A helical minibinder against ribosomal protein uL24

The starting design was a 78-residue minibinder that laid its second and third helices against bacterial uL24, a protein of the large ribosomal subunit. All structures and effects described here were computed by prediction, not measured.

Target sequence: MKIKTGDNVKVLTGKDHGKTGKVTQTLFHEQKQRWFVVVEGLNAMKRHMKPRQRGEKGQVLELSRPVDASNVMVIDPSSKKPTRVGYKKEGSTKKRIAKVSGEYLD

Starting design: SYEELRRRLERLRERILADLKTGNIEAAPYFMAIRKLQKRFDEAAREDGGERSAEAFRRIERMLDAIEEAFAEFKARQ

In silico complex, binder last:
């Protein structure tokens, strides 16, 4: 898969369309045979917990559900633009590049 | 004690991770939440003691209760 943990991505479809966030996890769904990503703060369920003691701040449990990787696009950190991911061979390995700028994503 | 809290946190983390490893990707939010909580615990454990540390561990325990309850509800609906 082209997307890695740590990438900043833009959501292309759905209720979070146009929003951005950091990929915290990548997951392969065996039954669907598709890749999913967890994007921090997006596709989230939130639980608010009341403070137990006076002066204590209430806490929030945030549960960001996986989204289909085909519904997000990597943001090139150099140009700050959404970009398709390409590859450039370096020795025995391939490095990811942002097609919009030609700069490395790794 | 903070050692009991640590063991409880680690056991829940391993339960969620095991579920995630079976391919149940809907467990991922609970795993991310427990990982964040583990980081908070490790940070609090490095601080010298006192009331501030005790307050931090009480808040961590409350969040751990919430994650455990949410995960249990999630499992019950599957």
């Amino acid at each position: 898969m082209k997307i890695k943990t740590g990438d900043n991505v833009k959501v292309l479809t759905g209720k979070d369309h146009g929003k951005t966030g950091k990929v915290t996890q990548t997951l392969f769904h065996e039954q669907k045979q598709r890749w999913f990503v967890v994007v921090e703060g997006l596709n989230a369920m939130k639980r608010h917990m009341k403070p137990r003691q006076r002066g204590e701040k209430g806490q929030v449990l945030e549960l960001s559900r996986p989204v289909d990787a085909s519904n997000v696009m990597v943001i090139d950190p150099s140009s700050k633009k959404p970009t398709r991911v390409g590859y450039k061979k370096e020795g025995s390995t391939k490095k990811r590049i942002a097609k919009v700028s030609g700069e490395y994503l790794d | 004690s903070y050692e009991e809290l640590r063991r409880r946190l680690e056991r829940l983390r391993e339960r969620i991770l095991a579920d995630l490893k079976t391919g149940n990707i809907e467990a991922a939010p609970y795993f991310m939440a427990i990982r964040k909580l583990q980081k908070r615990f490790d940070e609090a454990a490095r601080e010298d003691g006192g009331e501030r540390s005790a307050e931090a561990f009480r808040r961590i325990e409350r969040m751990l209760d919430a994650i455990e309850e949410a995960f249990a509800e999630f499992k019950a609906r599957q």

On the binder's second helix, Ile25, Pro29 and Tyr30 covered a largely nonpolar target patch that included Leu27, Phe36, Leu63 and Pro66, while Lys36 paired with target Glu40. The third helix lay across target Met49, Gln59 and Leu61, with salt bridges to target Arg47 and Arg52. Each round tested a mutation on the baseline, the best design so far.

Round 1 tried Arg62Tyr on the third helix, where the arginine lay against the like-charged target Arg52. Predicted binding was about unchanged relative to the baseline, so arginine stayed. The tyrosine touched target Met49, Lys50, Arg52 and Gln59 and hydrogen-bonded to the Lys50 backbone. Binder Glu55 also paired with Arg52, but binder Arg59 now sat near that positive charge, perhaps offsetting the gains.

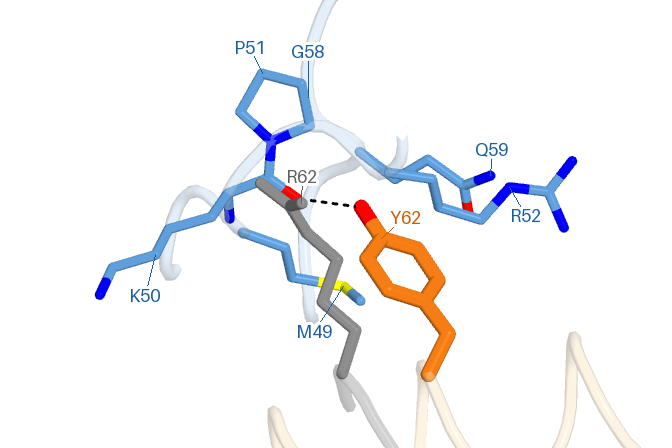
Arg62Tyr, with the old side chain gray, the new one orange, and target residues including Met49, Lys50 and Arg52 blue. Here and below, any dashes link polar atoms that lie close in one sampled model; some don't hold up in repeat predictions, and the text doesn't count them.

Round 2 made Arg59Glu, replacing a third-helix residue that met target Gln59 through packing and a backbone hydrogen bond. In this binder, the mutation was predicted to reduce binding. Glutamate scarcely reached Gln59, suggesting that the shorter, acidic side chain could not sustain the contact.

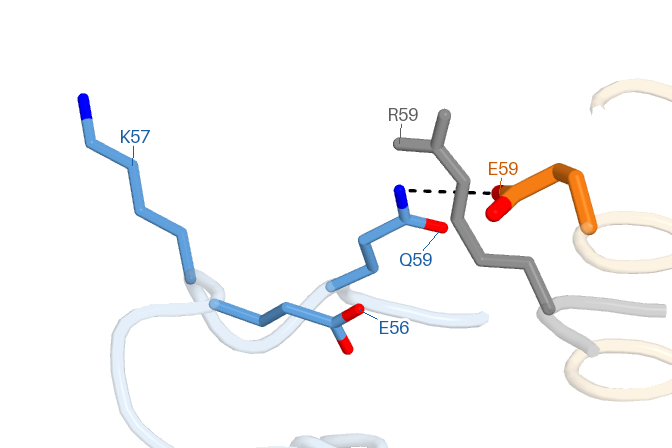
Arg59Glu beside target Glu56, Lys57 and Gln59.

Round 3 introduced Pro29Leu on the second helix, where proline nestled against target Leu63, Ser64, Arg65 and Pro66. Relative to the baseline, modelled binding deteriorated sharply. The binder could no longer be placed reliably, possibly because leucine needed more room than this site offered.

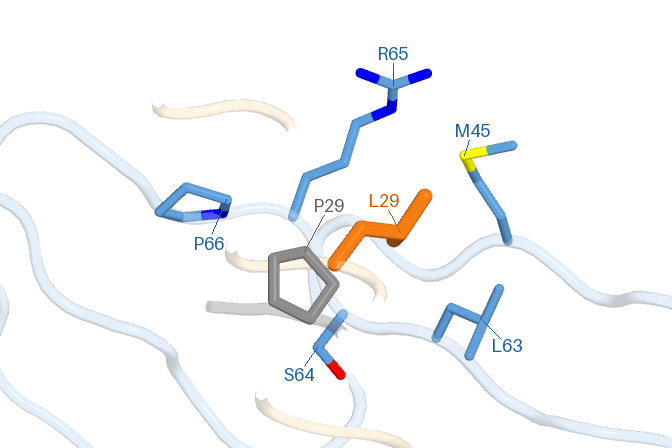
Pro29Leu with target Met45 and Leu63 through Pro66.

Round 4 tested Arg59Lys, again changing the arginine that held target Gln59. Predicted binding weakened relative to the baseline. Lysine found no lasting partner, so positive charge alone seemed insufficient; arginine's reach and flat guanidinium group may have mattered.

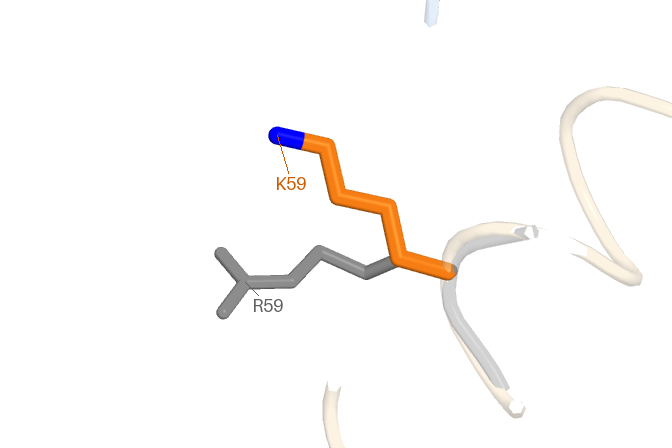
Arg59Lys, with the old binder overlaid on the new pose and no target residue near enough to draw.

Round 5 brought Met63Phe to the third helix, where methionine rested on target Met49, Gln59 and Leu61. The mutation boosted computed binding and entered the baseline. Phenylalanine kept the same partners, although binder Leu20 left target Leu27. A rigid ring probably filled this mostly nonpolar surface better than a flexible chain.

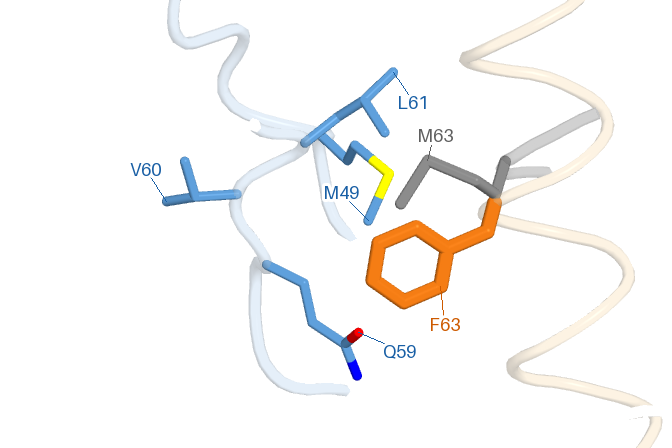
Met63Phe among target Met49, Gln59, Val60 and Leu61.

Round 6 tried Ala66Trp one turn along, at an alanine touching target Met49. Against the new baseline, predicted binding deteriorated greatly. Tryptophan reached target Met49, Gln59 and the Lys50 backbone, but binder Phe63 and Ile67 lost target Leu61, and binder Ala70 lost target Arg47. Its bulk likely pried the neighbouring residues away.

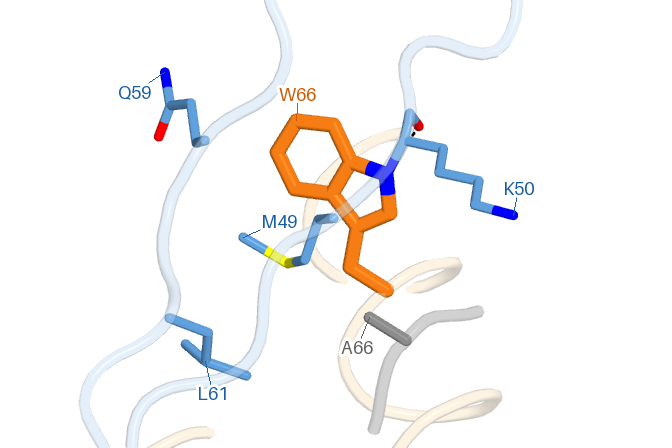
Ala66Trp with target Met49, Lys50, Gln59 and Leu61.

Round 7 placed Ala66Val at that same contact with target Met49. The prediction was for weaker binding than the baseline. Valine added target Leu61, yet binder Ala70 again lost target Arg47, suggesting that even modest enlargement disturbed how the helix sat.

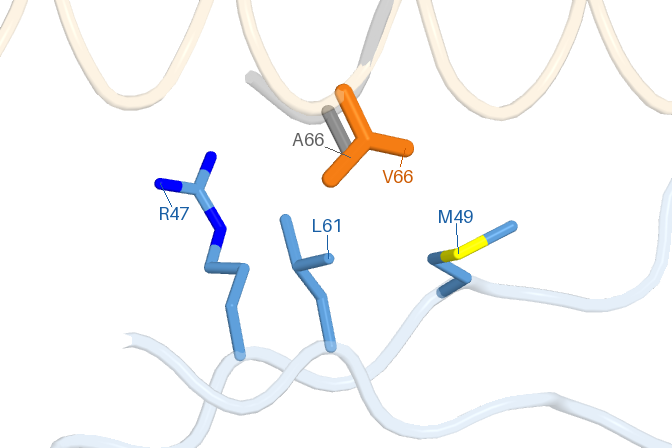
Ala66Val near target Arg47, Met49 and Leu61.

Round 8 made Phe63Thr, exchanging the ring that covered target Met49, Gln59 and Leu61. In this binder, the change was predicted to reduce binding severely. Threonine hydrogen-bonded to Gln59 but gave up the packing, and binder Lys36 lost its salt bridge to target Glu40. A polar bond apparently could not replace the buried nonpolar surface.

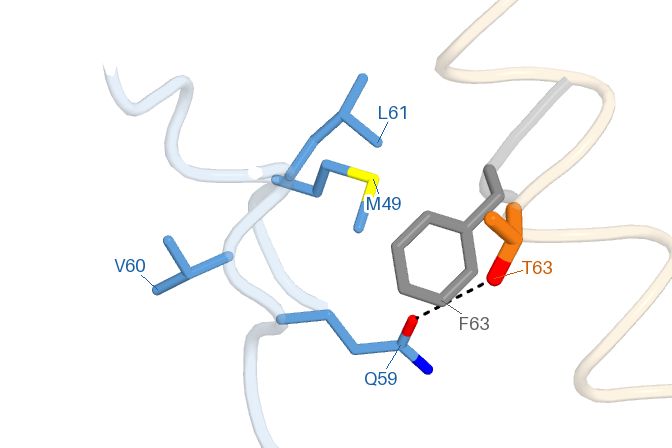
Phe63Thr facing target Met49, Gln59, Val60 and Leu61.

Round 9 turned to Tyr30Met on the second helix, where tyrosine leaned on target Leu63. Relative to the baseline, computed binding fell steeply. Methionine only grazed Leu63, and the binder's Lys36 salt bridge disappeared. The broad ring may have helped seat this helix.

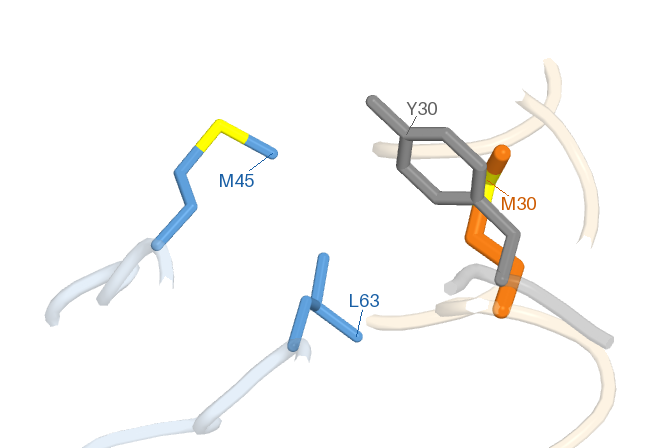
Tyr30Met beside target Met45 and Leu63.

Round 10 tested Ala70Tyr, at a third-helix alanine lying against target Arg47. Predicted binding came out weaker than the baseline. Tyrosine touched target Arg47 and Leu61 and hydrogen-bonded to the His48 backbone, while binder Lys36 lost its salt bridge. Accommodating the ring perhaps shifted the binder at a cost elsewhere.

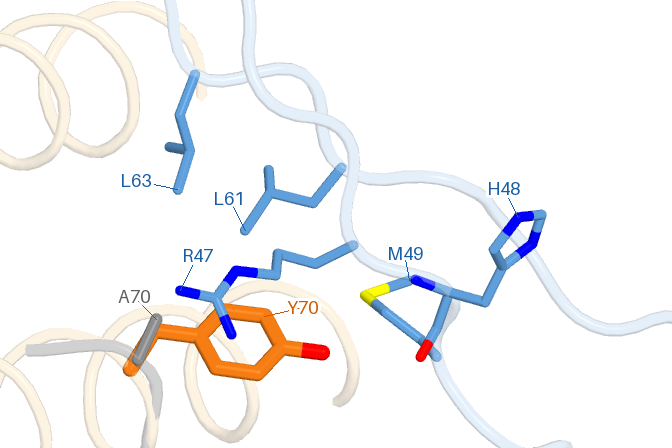
Ala70Tyr with target Arg47, His48, Met49, Leu61 and Leu63.

Round 11 introduced Ala33Asp, where the second helix lightly brushed target Leu61 and Leu63. The mutation greatly reduced expected binding. No dependable arrangement of the complex emerged, but a charge beside these leucines would plausibly lose water without gaining a partner.

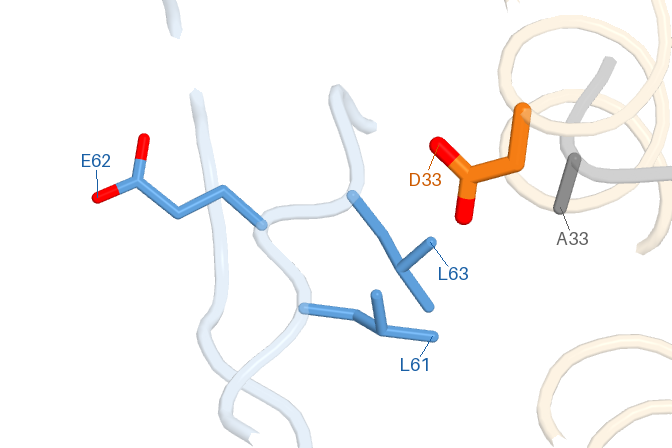
Ala33Asp near target Leu61, Glu62 and Leu63.

Round 12 tried Pro29Tyr, at the proline set against target Leu63 through Pro66. Compared with the baseline, modelled binding deteriorated drastically. As with leucine, the binder's placement became uncertain, consistent with a site suited to proline's compact shape.

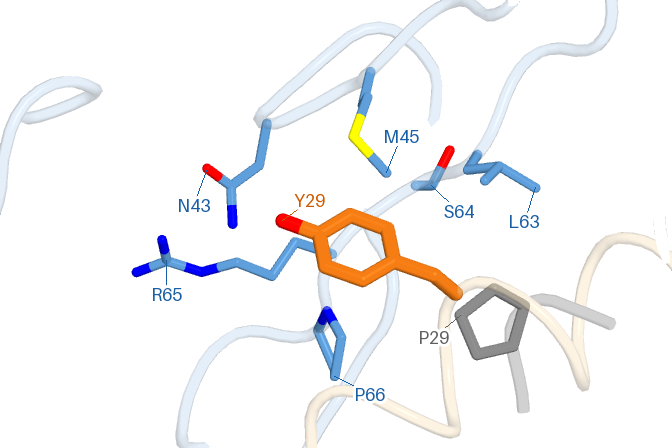
Pro29Tyr with target Asn43, Met45 and Leu63 through Pro66.

Round 13 made Glu69Ala, at a third-helix glutamate in marginal contact with target Arg47. Predicted binding weakened relative to the baseline. Alanine had no stable target contact, and binder Leu20 regained target Leu27. These contacts explained little, though a longer-range attraction to Arg47 may have been lost.

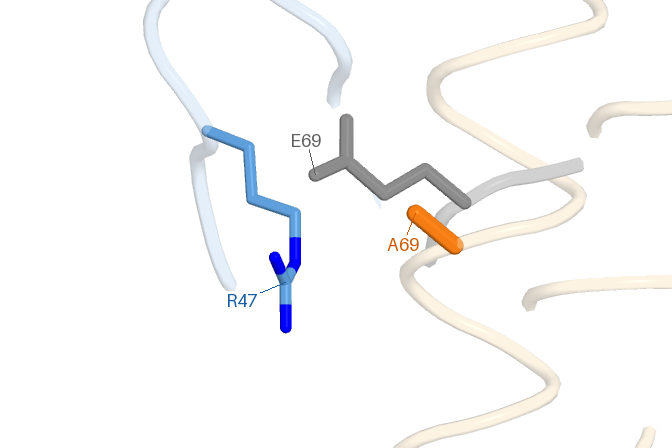
Glu69Ala opposite target Arg47.

Round 14 tested Ile25Val on the second helix, where isoleucine contacted target Leu27, His29, Phe36 and Pro66. In this binder, it reduced computed binding. Valine kept only Leu27 and His29. Binder Ala28 picked up target Pro66, but contacts to target Thr24 and Glu40 lapsed. Isoleucine's extra carbon seemed necessary to span the patch.

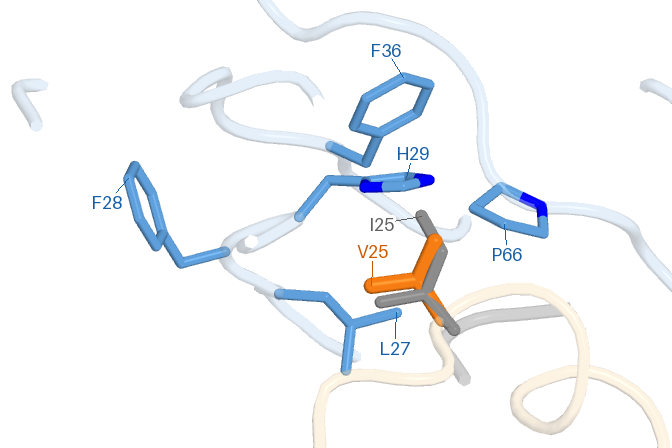
Ile25Val among target Leu27, Phe28, His29, Phe36 and Pro66.

Round 15 brought Glu73His, replacing a third-helix salt bridge partner of target Arg47. Relative to the baseline, predicted binding dropped sharply. Histidine hardly met the arginine and, being mostly neutral, presumably could not supply the same attraction.

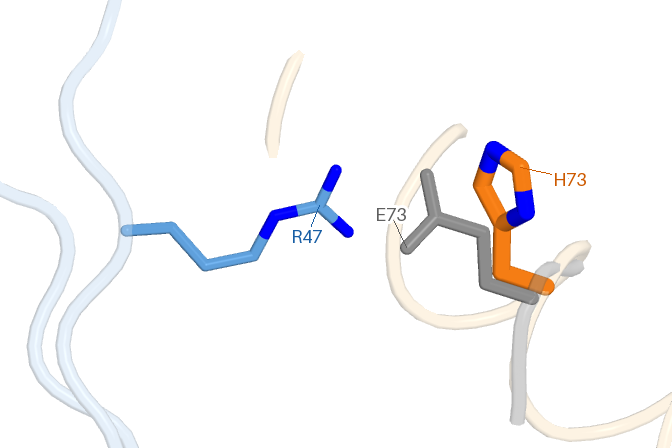
Glu73His beside target Arg47.

Round 16 tried Phe63Tyr, adding a hydroxyl to the ring over target Met49, Gln59 and Leu61. Modelled binding was weaker than the baseline. Tyrosine retained Met49 and hydrogen-bonded to Gln59 but lost Leu61. As with threonine, trading nonpolar packing for a polar bond appeared unfavorable.

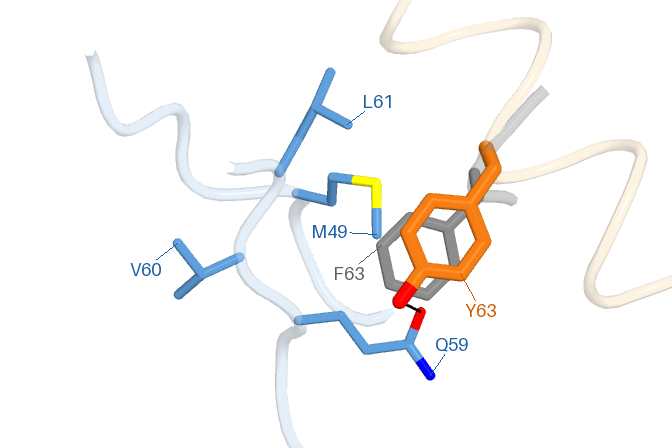
Phe63Tyr with target Met49, Gln59, Val60 and Leu61.

Round 17 made Tyr30Leu, at the tyrosine resting on target Leu63. The mutation was predicted to reduce binding greatly. Leucine still contacted Leu63, but the binder's Lys36 salt bridge vanished, as it had with methionine. Hydrophobicity alone therefore seemed a poor substitute for tyrosine's shape.

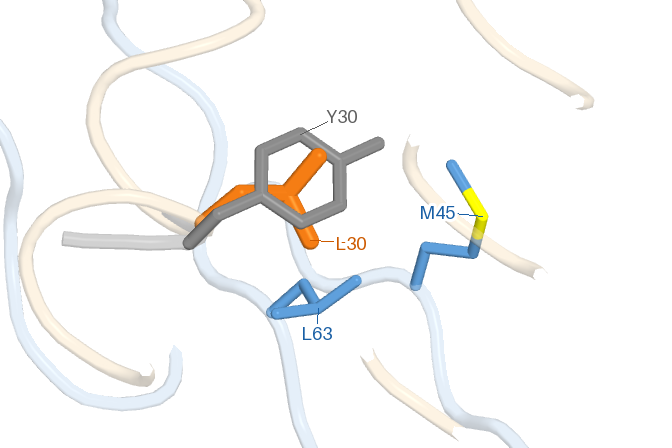
Tyr30Leu near target Met45 and Leu63.

Round 18 introduced Met32Asp on the second helix, where methionine lay against target Thr24 and Gln25. Relative to the baseline, predicted binding improved greatly, and the mutation was kept. Aspartate hydrogen-bonded to target Thr24 and touched Val38. Binder Ala28 gained a backbone hydrogen bond to target Gln25, and binder Arg35 bonded to the Thr24 backbone. The shorter, polar side chain probably let the helix settle against this strand.

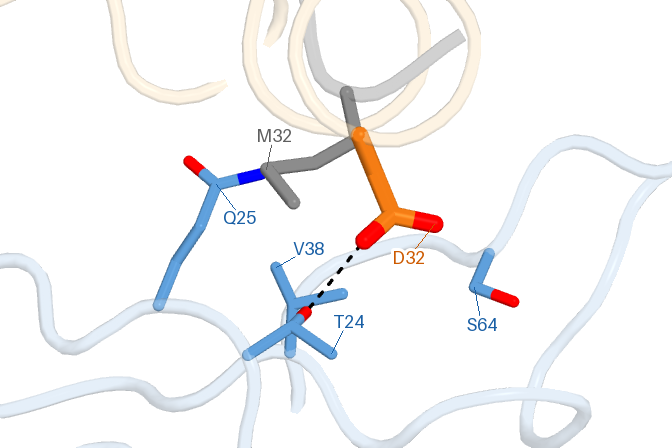
Met32Asp with target Thr24, Gln25, Val38 and Ser64.

The best design overall was Met32Asp + Met63Phe, with a confidently modelled interface and far better predicted binding than the start.

Final design: SYEELRRRLERLRERILADLKTGNIEAAPYFDAIRKLQKRFDEAAREDGGERSAEAFRRIERFLDAIEEAFAEFKARQ

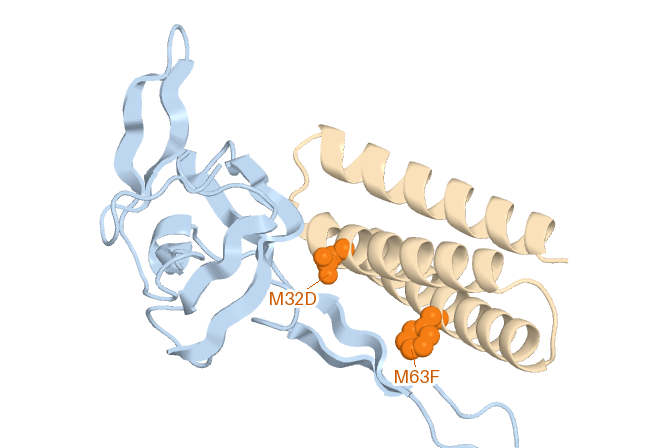
The final complex, with the target pale blue, the binder pale orange, and the Met32Asp + Met63Phe side chains as orange spheres.

For this target, the predictions favored closely fitted nonpolar contacts bordered by polar ones. On the binder's second helix, that meant Ile25 reaching target Phe36 and Pro66, compact Pro29 against target Leu63 through Pro66, aromatic Tyr30 on target Leu63, and short, hydrogen-bonding Asp32 at target Thr24. The bridge from binder Lys36 to target Glu40 was absent from several poorer designs, though its own contribution was never isolated. On the third helix, they favored a nonpolar ring at position 63 over target Met49 and Leu61, arginine at 59, and glutamates at 69 and 73 facing target Arg47.

The predictions disfavored larger side chains at binder positions 29, 66 and 70, a negative charge at 33, hydroxyl groups at 63, shortening Ile25 and removing the ring at 30. A new local contact was often a poor bargain when it displaced contacts that the binder already made.